Q: What is the target?

A: A tyrosine-protein phosphatase from Cryobacterium, possibly just one domain of it.

Q: Here is the target sequence: MTLLSVPGTYNVRAIGDIGSPWLLRAATLDAITEAGASVLARLKVALVLDLRDGGERGEVQHPIPVRHLPIFEAADAPPHVQPLTGTLEEIYETLIYTRAVQLTRAVAVIADATGPVLVHCAAGKDRTGLVVALTLLAAGADPDDVIADYALSTTEVRLFRRELADAALRELPLTEEEYEAALSLHLDSPADALRHVLAVLARFGGVQAYLVRAGLTVDQFHALRDRFAACLGPQPT

And the starting minibinder: MRELLRRQLRQQLHDLIEFRRYLEDPEGGGDLREDSPPYQAYQRLKRRVMDVIKRYFGFTDEELERIFRE

Predicted complex (target, then binder):
């Protein structure tokens, strides 16, 4: 997976052949420029999958079709506020238990797409990270590669969102320890958080069992495997 | 400041409600046994939410117990 420069967004990676990806992930597209939209067009992105709640979304600045699938709450929910307490492990575990339907619908949209899909949320870290991880695991990707891709978000998110996170947290009556923990929740994608997700998925019998229980069809599952296999080319065993 | 804390609390309460629905749905994998992993995760979230309410909104332990019995 390779970091891409797309003007007006950040945290962009493509899965598959660099010239012909089948899945992309990014931070918000609300500030995408005409040049950025042209990059996505050259990559033949056919669908943008926006995982944000309704209050988080700005005006669409590109001509690509958008599908909205809120993970946290709903289309009419107020803007999501980043978490102050808990660990990413706990937060992701809560989402795995409570948002199985929403997460699975996002994976199903990717499986059913007729061309490349770009998945995003606000920072492209958490909701996007979970959806991309579930998609790749279902497609048969090596878990270590899935964890490594998830962890890449930390550098870009720290670069682009540190000032925003500081501004939000500075207004709160936090101790220094609480401030640093909340800052890490806002900015970091530690590999152990996703390892914990894999452990939670194992309680369901693995990613296939988790997704099928929540409504992923066998045909959708096979479509993901076929698209991933096609992007790898011949591989020695 | 207090508006950001109220929005944070609202989101946490939403998560608690969704978690309770999950636990009560055995078809979705819910498990109300006190030693089950999802029940323990729910209890940890509940404790975190109660701590926020107590610390930032001045509720007593008795008030919190009453609220969370609902």
């Amino acid at each position: 997976m390779t970091l891409l420069s797309v003007p007006g967004t950040y945290n962009v990676r493509a899965i598959g052949d660099i010239g012909s990806p089948w899945l992309l992930r990014a931070a918000t597209l609300d500030a995408i420029t005409e040049a950025g939209a042209s990059v996505l067009a050259r990559l033949k992105v056919a669908l943008v999958l926006d995982l944000r709640d309704g209050g988080e979304r700005g005006e669409v600045q590109h001509p690509i079709p958008v599908r909205h699938l809120p993970i946290f709450e709903a289309a009419d929910a107020p803007p999501h506020v980043q978490p102050l307490t808990g660990t990413l492990e706990e937060i992701y575990e809560t989402l795995i238990y409570t948002r199985a339907v929403q997460l699975t619908r996002a994976v199903a949209v990717i499986a059913d797409a007729t061309g490349p899909v770009l998945v995003h949320c606000a920072a492209g870290k958490d909701r996007t990270g979970l959806v991309v991880a579930l998609t790749l695991l279902a497609a048969g990707a090596d878990p270590d590669d899935v964890i490594a891709d998830y962890a890449l978000s930390t550098t870009e998110v720290r670069l682009f969102r540190r000032e925003l996170a500081d501004a939000a947290l500075r207004e709160l009556p936090l101790t220094e320890e609480e401030y640093e923990a909340a800052l890490s929740l806002h900015l970091d994608s530690p590999a152990d958080a996703l390892r914990h997700v894999l452990a939670v998925l194992a309680r369901f019998g693995g990613v296939q069992a988790y997704l099928v229980r929540a409504g992923l069809t066998v045909d959708q599952f096979h479509a993901l495997r076929d698209r991933f296999a096609a992007c790898l080319g011949p591989q020695p065993t | 400041m207090r508006e950001l804390l109220r929005r944070q609390l609202r989101q946490q309460l939403h998560d608690l409600i969704e978690f309770r629905r999950y636990l009560e749905d055995p078809e979705g994998g819910g498990d109300l046994r006190e030693d089950s992993p999802p029940y323990q995760a729910y209890q940890r979230l509940k404790r975190r939410v109660m701590d926020v309410i107590k610390r930032y909104f001045g509720f007593t332990d008795e008030e919190l117990e009453r609220i969370f019995r609902e």

Where do they meet?

A: The binder's two helices lie against a target loop around Val81, a helical stretch from Glu90 to Arg99, and a patch near Leu172. Every structure and outcome here is computed, not measured.

Q: Round one makes R44N and L45N in the binder's second helix. Arg44 only grazes target Glu90 and Glu93, and Leu45 grazes target Thr94. Which way does predicted binding move?

A: Sharply downward. Asn44 finds no stable contact, while Asn45 hydrogen-bonds to Thr94. Losing Leu45's hydrophobic bulk may unsettle the helices, though either swap could be responsible.

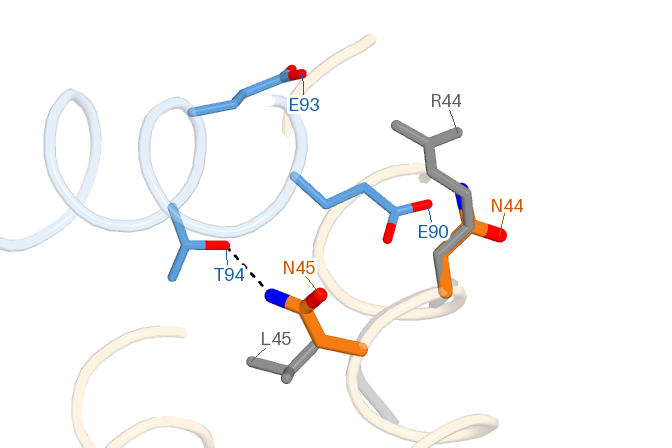
R44N and L45N near target Glu90, Glu93 and Thr94, with old side chains gray, new ones orange and target residues blue. Here and below, any dashes link polar atoms that lie close in one sampled model; the text follows the consensus of the predictions, so the two can differ.

Q: Next are L4Y and G28A. First-helix Leu4 rests on target Leu172, and loop residue Gly28 skims target Phe204 and Arg213. Is affinity predicted to fall or hold?

A: It rises, making this the best design so far. Tyr4 packs against target Val81, Leu84, Ala168 and Leu172, and hydrogen-bonds to His186 and the Gln82 backbone. Ala28 stays peripheral, so the likelier cause is a ring that fills a hydrophobic pocket while offering a polar tip.

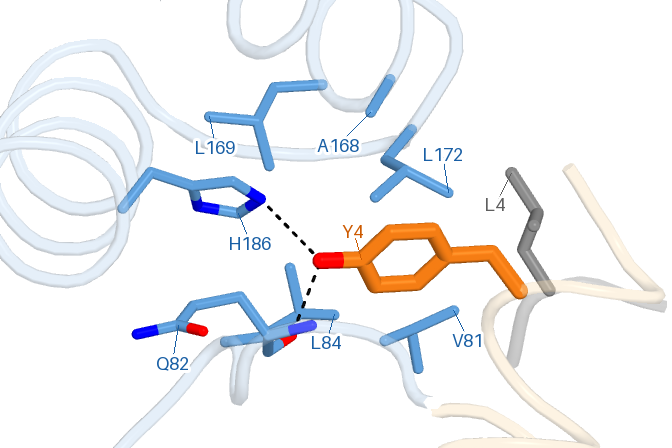
L4Y among target Val81, Gln82, Leu84, Ala168, Leu172 and His186.

Q: Building on that, try A28H and R48K. Ala28 hardly meets the target, while second-helix Arg48 lies against target Thr85 and Gly86 and salt-bridges Glu90. Where does the variant land in the predictions?

A: Below the best design so far. His28 remains marginal. Lys48 keeps the salt bridge but leaves Thr85 and Gly86, so arginine's broad end may matter beyond its charge.

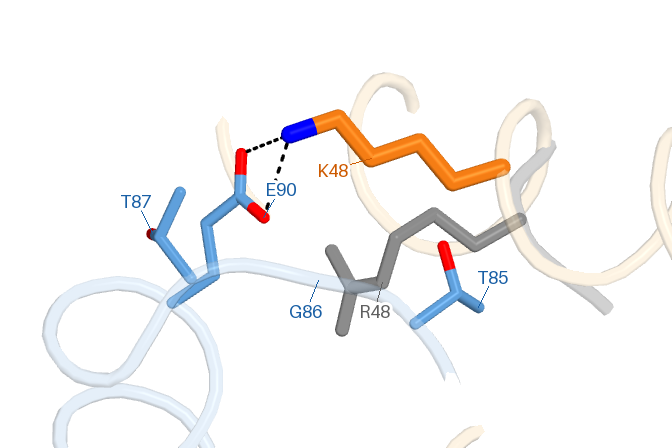
R48K beside target Thr85, Gly86 and Glu90.

Q: In the first helix, Asp15 touches target Thr94 and salt-bridges Arg99, and Tyr22 leans on target Tyr97. Do D15H and Y22L weaken or strengthen modelled binding?

A: They weaken it greatly. Leu22 still reaches Tyr97, but His15 makes only glancing contacts. Binder Glu18 takes over the pairing with Arg99, apparently without making up for the lost acid or the lost ring.

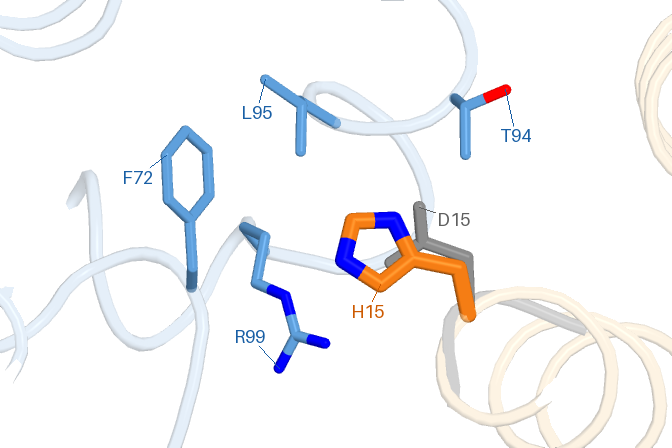
D15H near target Phe72, Thr94, Leu95 and Arg99.

Q: Binder Gln8 packs against target Pro83 and Leu84, bonding to the latter's backbone, and Arg44 salt-bridges target Glu93 in the best design so far. Are Q8R and R44M a predicted gain, a loss, or neutral?

A: A large loss. Met44 gives up the salt bridge. Arg8 bonds to target His186 and the Gln82 backbone, while binder Tyr4 loses Gln82, Leu84 and Leu172, suggesting they compete for one pocket.

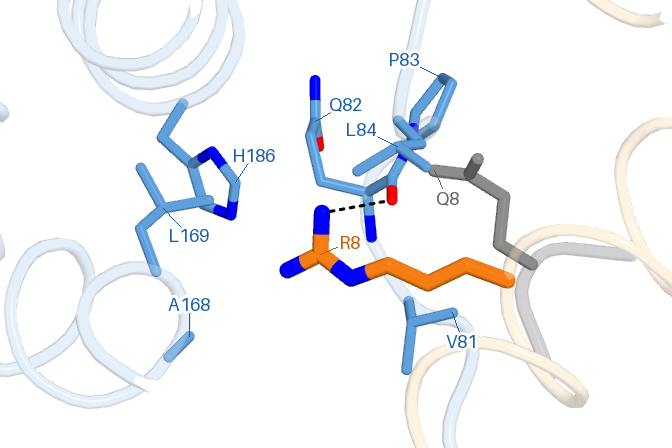
Q8R among target Val81, Gln82, Leu84 and His186.

Q: Binder Tyr22 and second-helix Pro38 both touch target Tyr97. In which direction do Y22L and P38S push predicted binding?

A: Far downward. Ser38 stays on Tyr97, but Leu22 shifts to target Thr98. Two rings may cradle Tyr97 better than these replacements do.

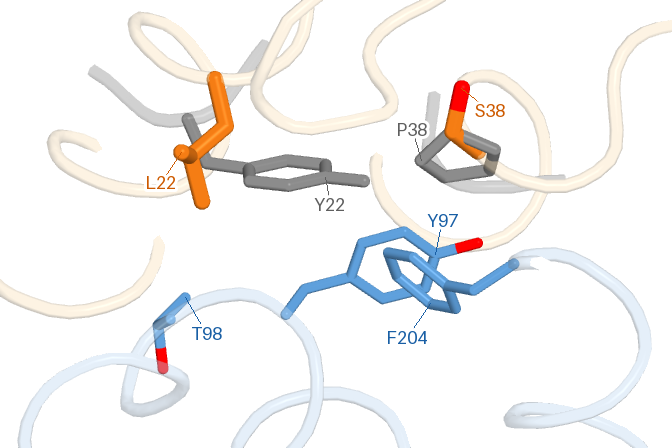
Y22L and P38S around target Tyr97 and Thr98.

Q: Now F19P and Y22R. First-helix Phe19 covers target Thr94, Tyr97 and Thr98, with Tyr22 alongside on Tyr97. Is affinity expected to fall or hold?

A: It falls steeply, and the variant has no reliable pose from which to read contacts. Proline probably disrupts the helix, and both aromatic rings are gone.

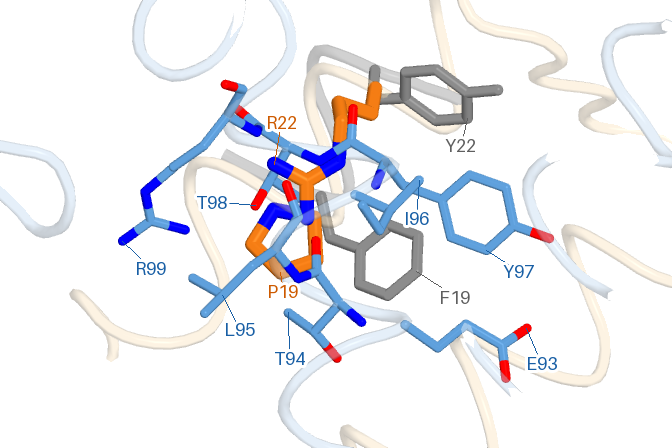
F19P and Y22R laid onto the earlier design's pose, near target Thr94, Tyr97 and Thr98.

Q: In the second helix, Pro38 touches target Tyr97 and Ala41 touches target Glu93. Where do P38L and A41N place the design in the predictions?

A: Far below the best design so far. Leu38 keeps Tyr97, and Asn41 keeps Glu93 while bonding to the target's Glu90 backbone. Yet distant binder Tyr4 loses part of its grip, so the added bulk may tilt the binder.

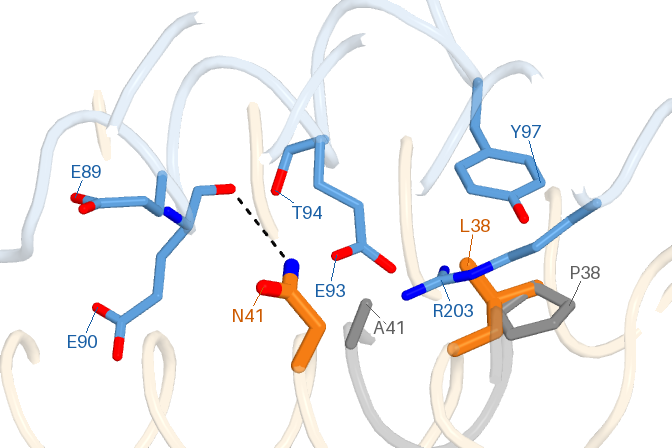
P38L and A41N near target Glu90, Glu93 and Tyr97.

Q: Take F19L and R55H. Phe19 spans target Thr94, Tyr97 and Thr98, and second-helix Arg55 bonds to the target's Pro173 backbone and salt-bridges Glu178. Is computed binding weaker or stronger?

A: Neither; it is about steady, and the swaps are not kept. Leu19 holds Tyr97 and Thr98, while His55 has no lasting contact. Leucine seems to supply enough hydrophobic surface, and Arg55's bonds look dispensable.

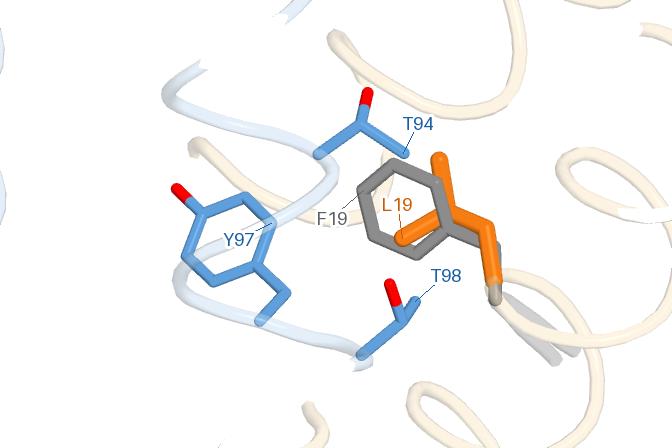
F19L against target Thr94, Tyr97 and Thr98.

Q: In the first helix, Arg10 salt-bridges target Glu73 and touches Pro78, while His14 touches Glu73 and bonds to the target's Phe72 backbone. How would you label R10E with H14Y for predicted binding?

A: A gain, and both carry forward into the new best design so far. Tyr14 packs against target Glu73 and Arg99. Glu10 merely brushes Pro78, but binder Arg7 takes over the Glu73 salt bridge and engages Pro78. The larger ring, the rearrangement or both could explain it.

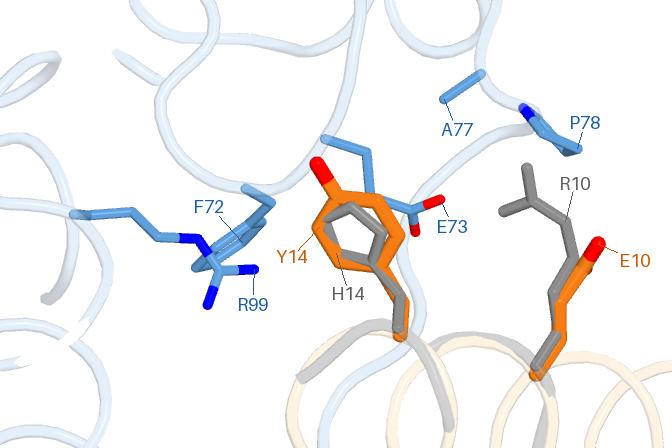
R10E and H14Y near target Phe72, Glu73, Pro78 and Arg99.

Q: Binder Asp15 still pairs with target Arg99, and Phe19 still covers target Thr94, Tyr97 and Thr98. Which way do D15T and F19K move modelled binding?

A: Strongly downward. Thr15 loses the salt bridge, and Lys19 hydrogen-bonds to Thr94 but abandons Tyr97 and Thr98. Removing an acid and adding a base near Arg99 probably compounds the lost packing.

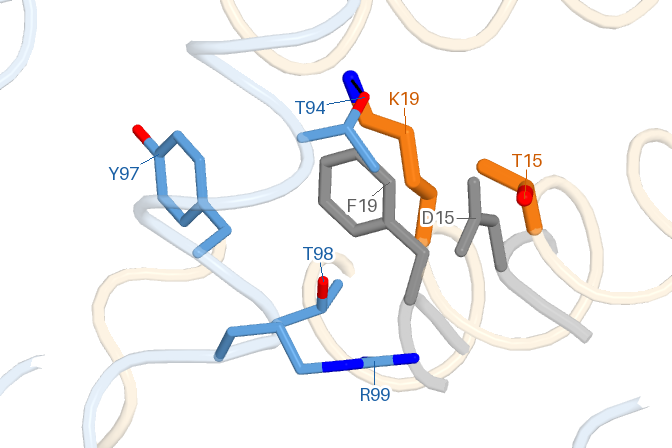
D15T and F19K near target Thr94, Tyr97, Thr98 and Arg99.

Q: Binder Tyr4 fills the pocket between target Val81 and Leu172, and Pro38 meets target Tyr97. With Y4T and P38I, does predicted affinity fall or hold?

A: It falls a long way. Ile38 keeps Tyr97, but Thr4 scarcely reaches target Ala168, and binder Arg7 loses Glu73. Threonine looks too short for the pocket, though replacing Pro38 may also cost something.

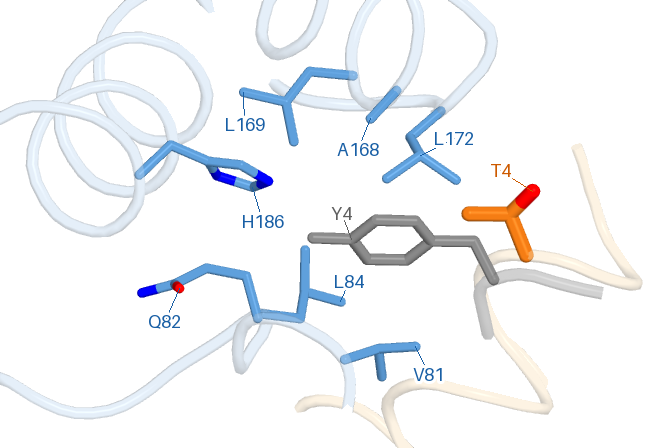
Y4T among target Val81, Leu84, Ala168, Leu172 and His186.

Q: Consider M1A and F19L. Met1, at the binder's tip, now has no stable contact, and Phe19 sits on target Thr94, Tyr97 and Thr98. Where is this variant predicted to land?

A: On par with the best design so far, which stays. Ala1 skims target Glu171 and Leu172. Leu19 again holds Tyr97 and Thr98, supporting the idea that this position needs hydrophobic bulk more than a ring.

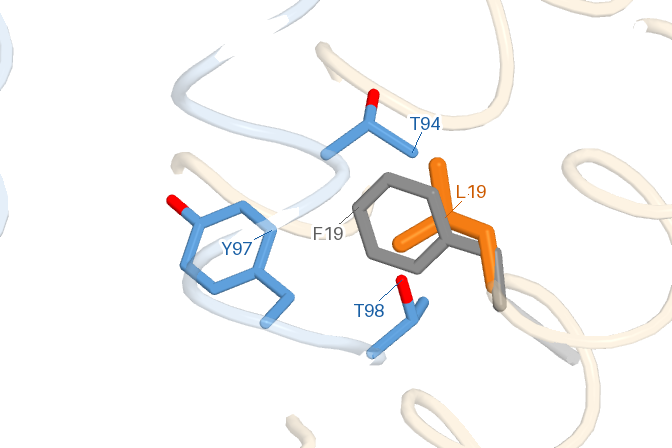
F19L beside target Thr94, Tyr97 and Thr98.

Q: First-helix Leu5 touches target Leu172, and second-helix Pro37 touches target Arg203. Do L5K and P37R weaken or strengthen computed binding?

A: They weaken it severely. Lys5 leaves Leu172, and Arg37 salt-bridges target Glu93 but sits close to Arg203. Lost hydrophobic contact and repulsion between like charges are both plausible causes.

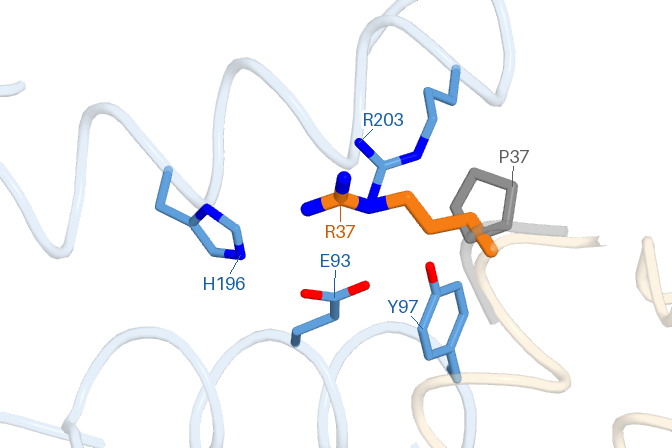
R37 from the P37R swap near target Glu93, Tyr97 and Arg203.

Q: Binder Tyr22 rests on target Tyr97, and Pro37 on target Arg203. Are Y22F and P37V a predicted gain, a loss, or neutral?

A: Roughly neutral, so neither is adopted. Phe22 keeps Tyr97 and adds target Phe204, and Val37 keeps Arg203. The tyrosine hydroxyl seems unnecessary, and a small uncharged residue appears sufficient at 37.

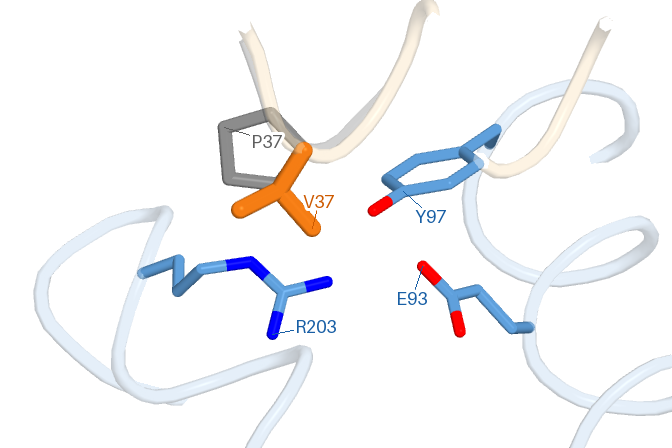
P37V near target Glu93, Tyr97 and Arg203.

Q: Which design comes out best overall?

A: The one from round ten, carrying L4Y, R10E, H14Y and G28A. It has a confidently modelled interface and is predicted to bind better than the start.

Its sequence is: MREYLRRQLEQQLYDLIEFRRYLEDPEAGGDLREDSPPYQAYQRLKRRVMDVIKRYFGFTDEELERIFRE

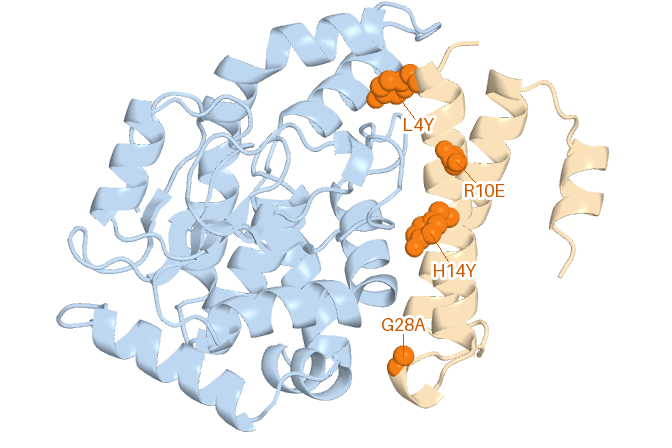
The final complex, with the target pale blue, the binder pale orange and side chains that differ from the start as orange spheres.

Q: What does this target want from a binder?

A: Since the swaps come in pairs, individual credit is inferred. The predictions favor tyrosine at binder position 4, in the pocket by target Val81, Leu172 and His186, with Leu5 and Gln8 beside it. Around target Tyr97, they favor phenylalanine or leucine at 19, an aromatic ring at 22, proline at 38 and a small residue at 41.

They also favor binder Asp15 facing target Arg99, Tyr14 together with Glu10, and binder Arg7, Arg44 and Arg48 facing target Glu73, Glu93 and Glu90. Binder positions 1 and 55 look tolerant. They disfavor shrinking or crowding Tyr4, putting proline or lysine at 19, and placing a positive charge next to target Arg203.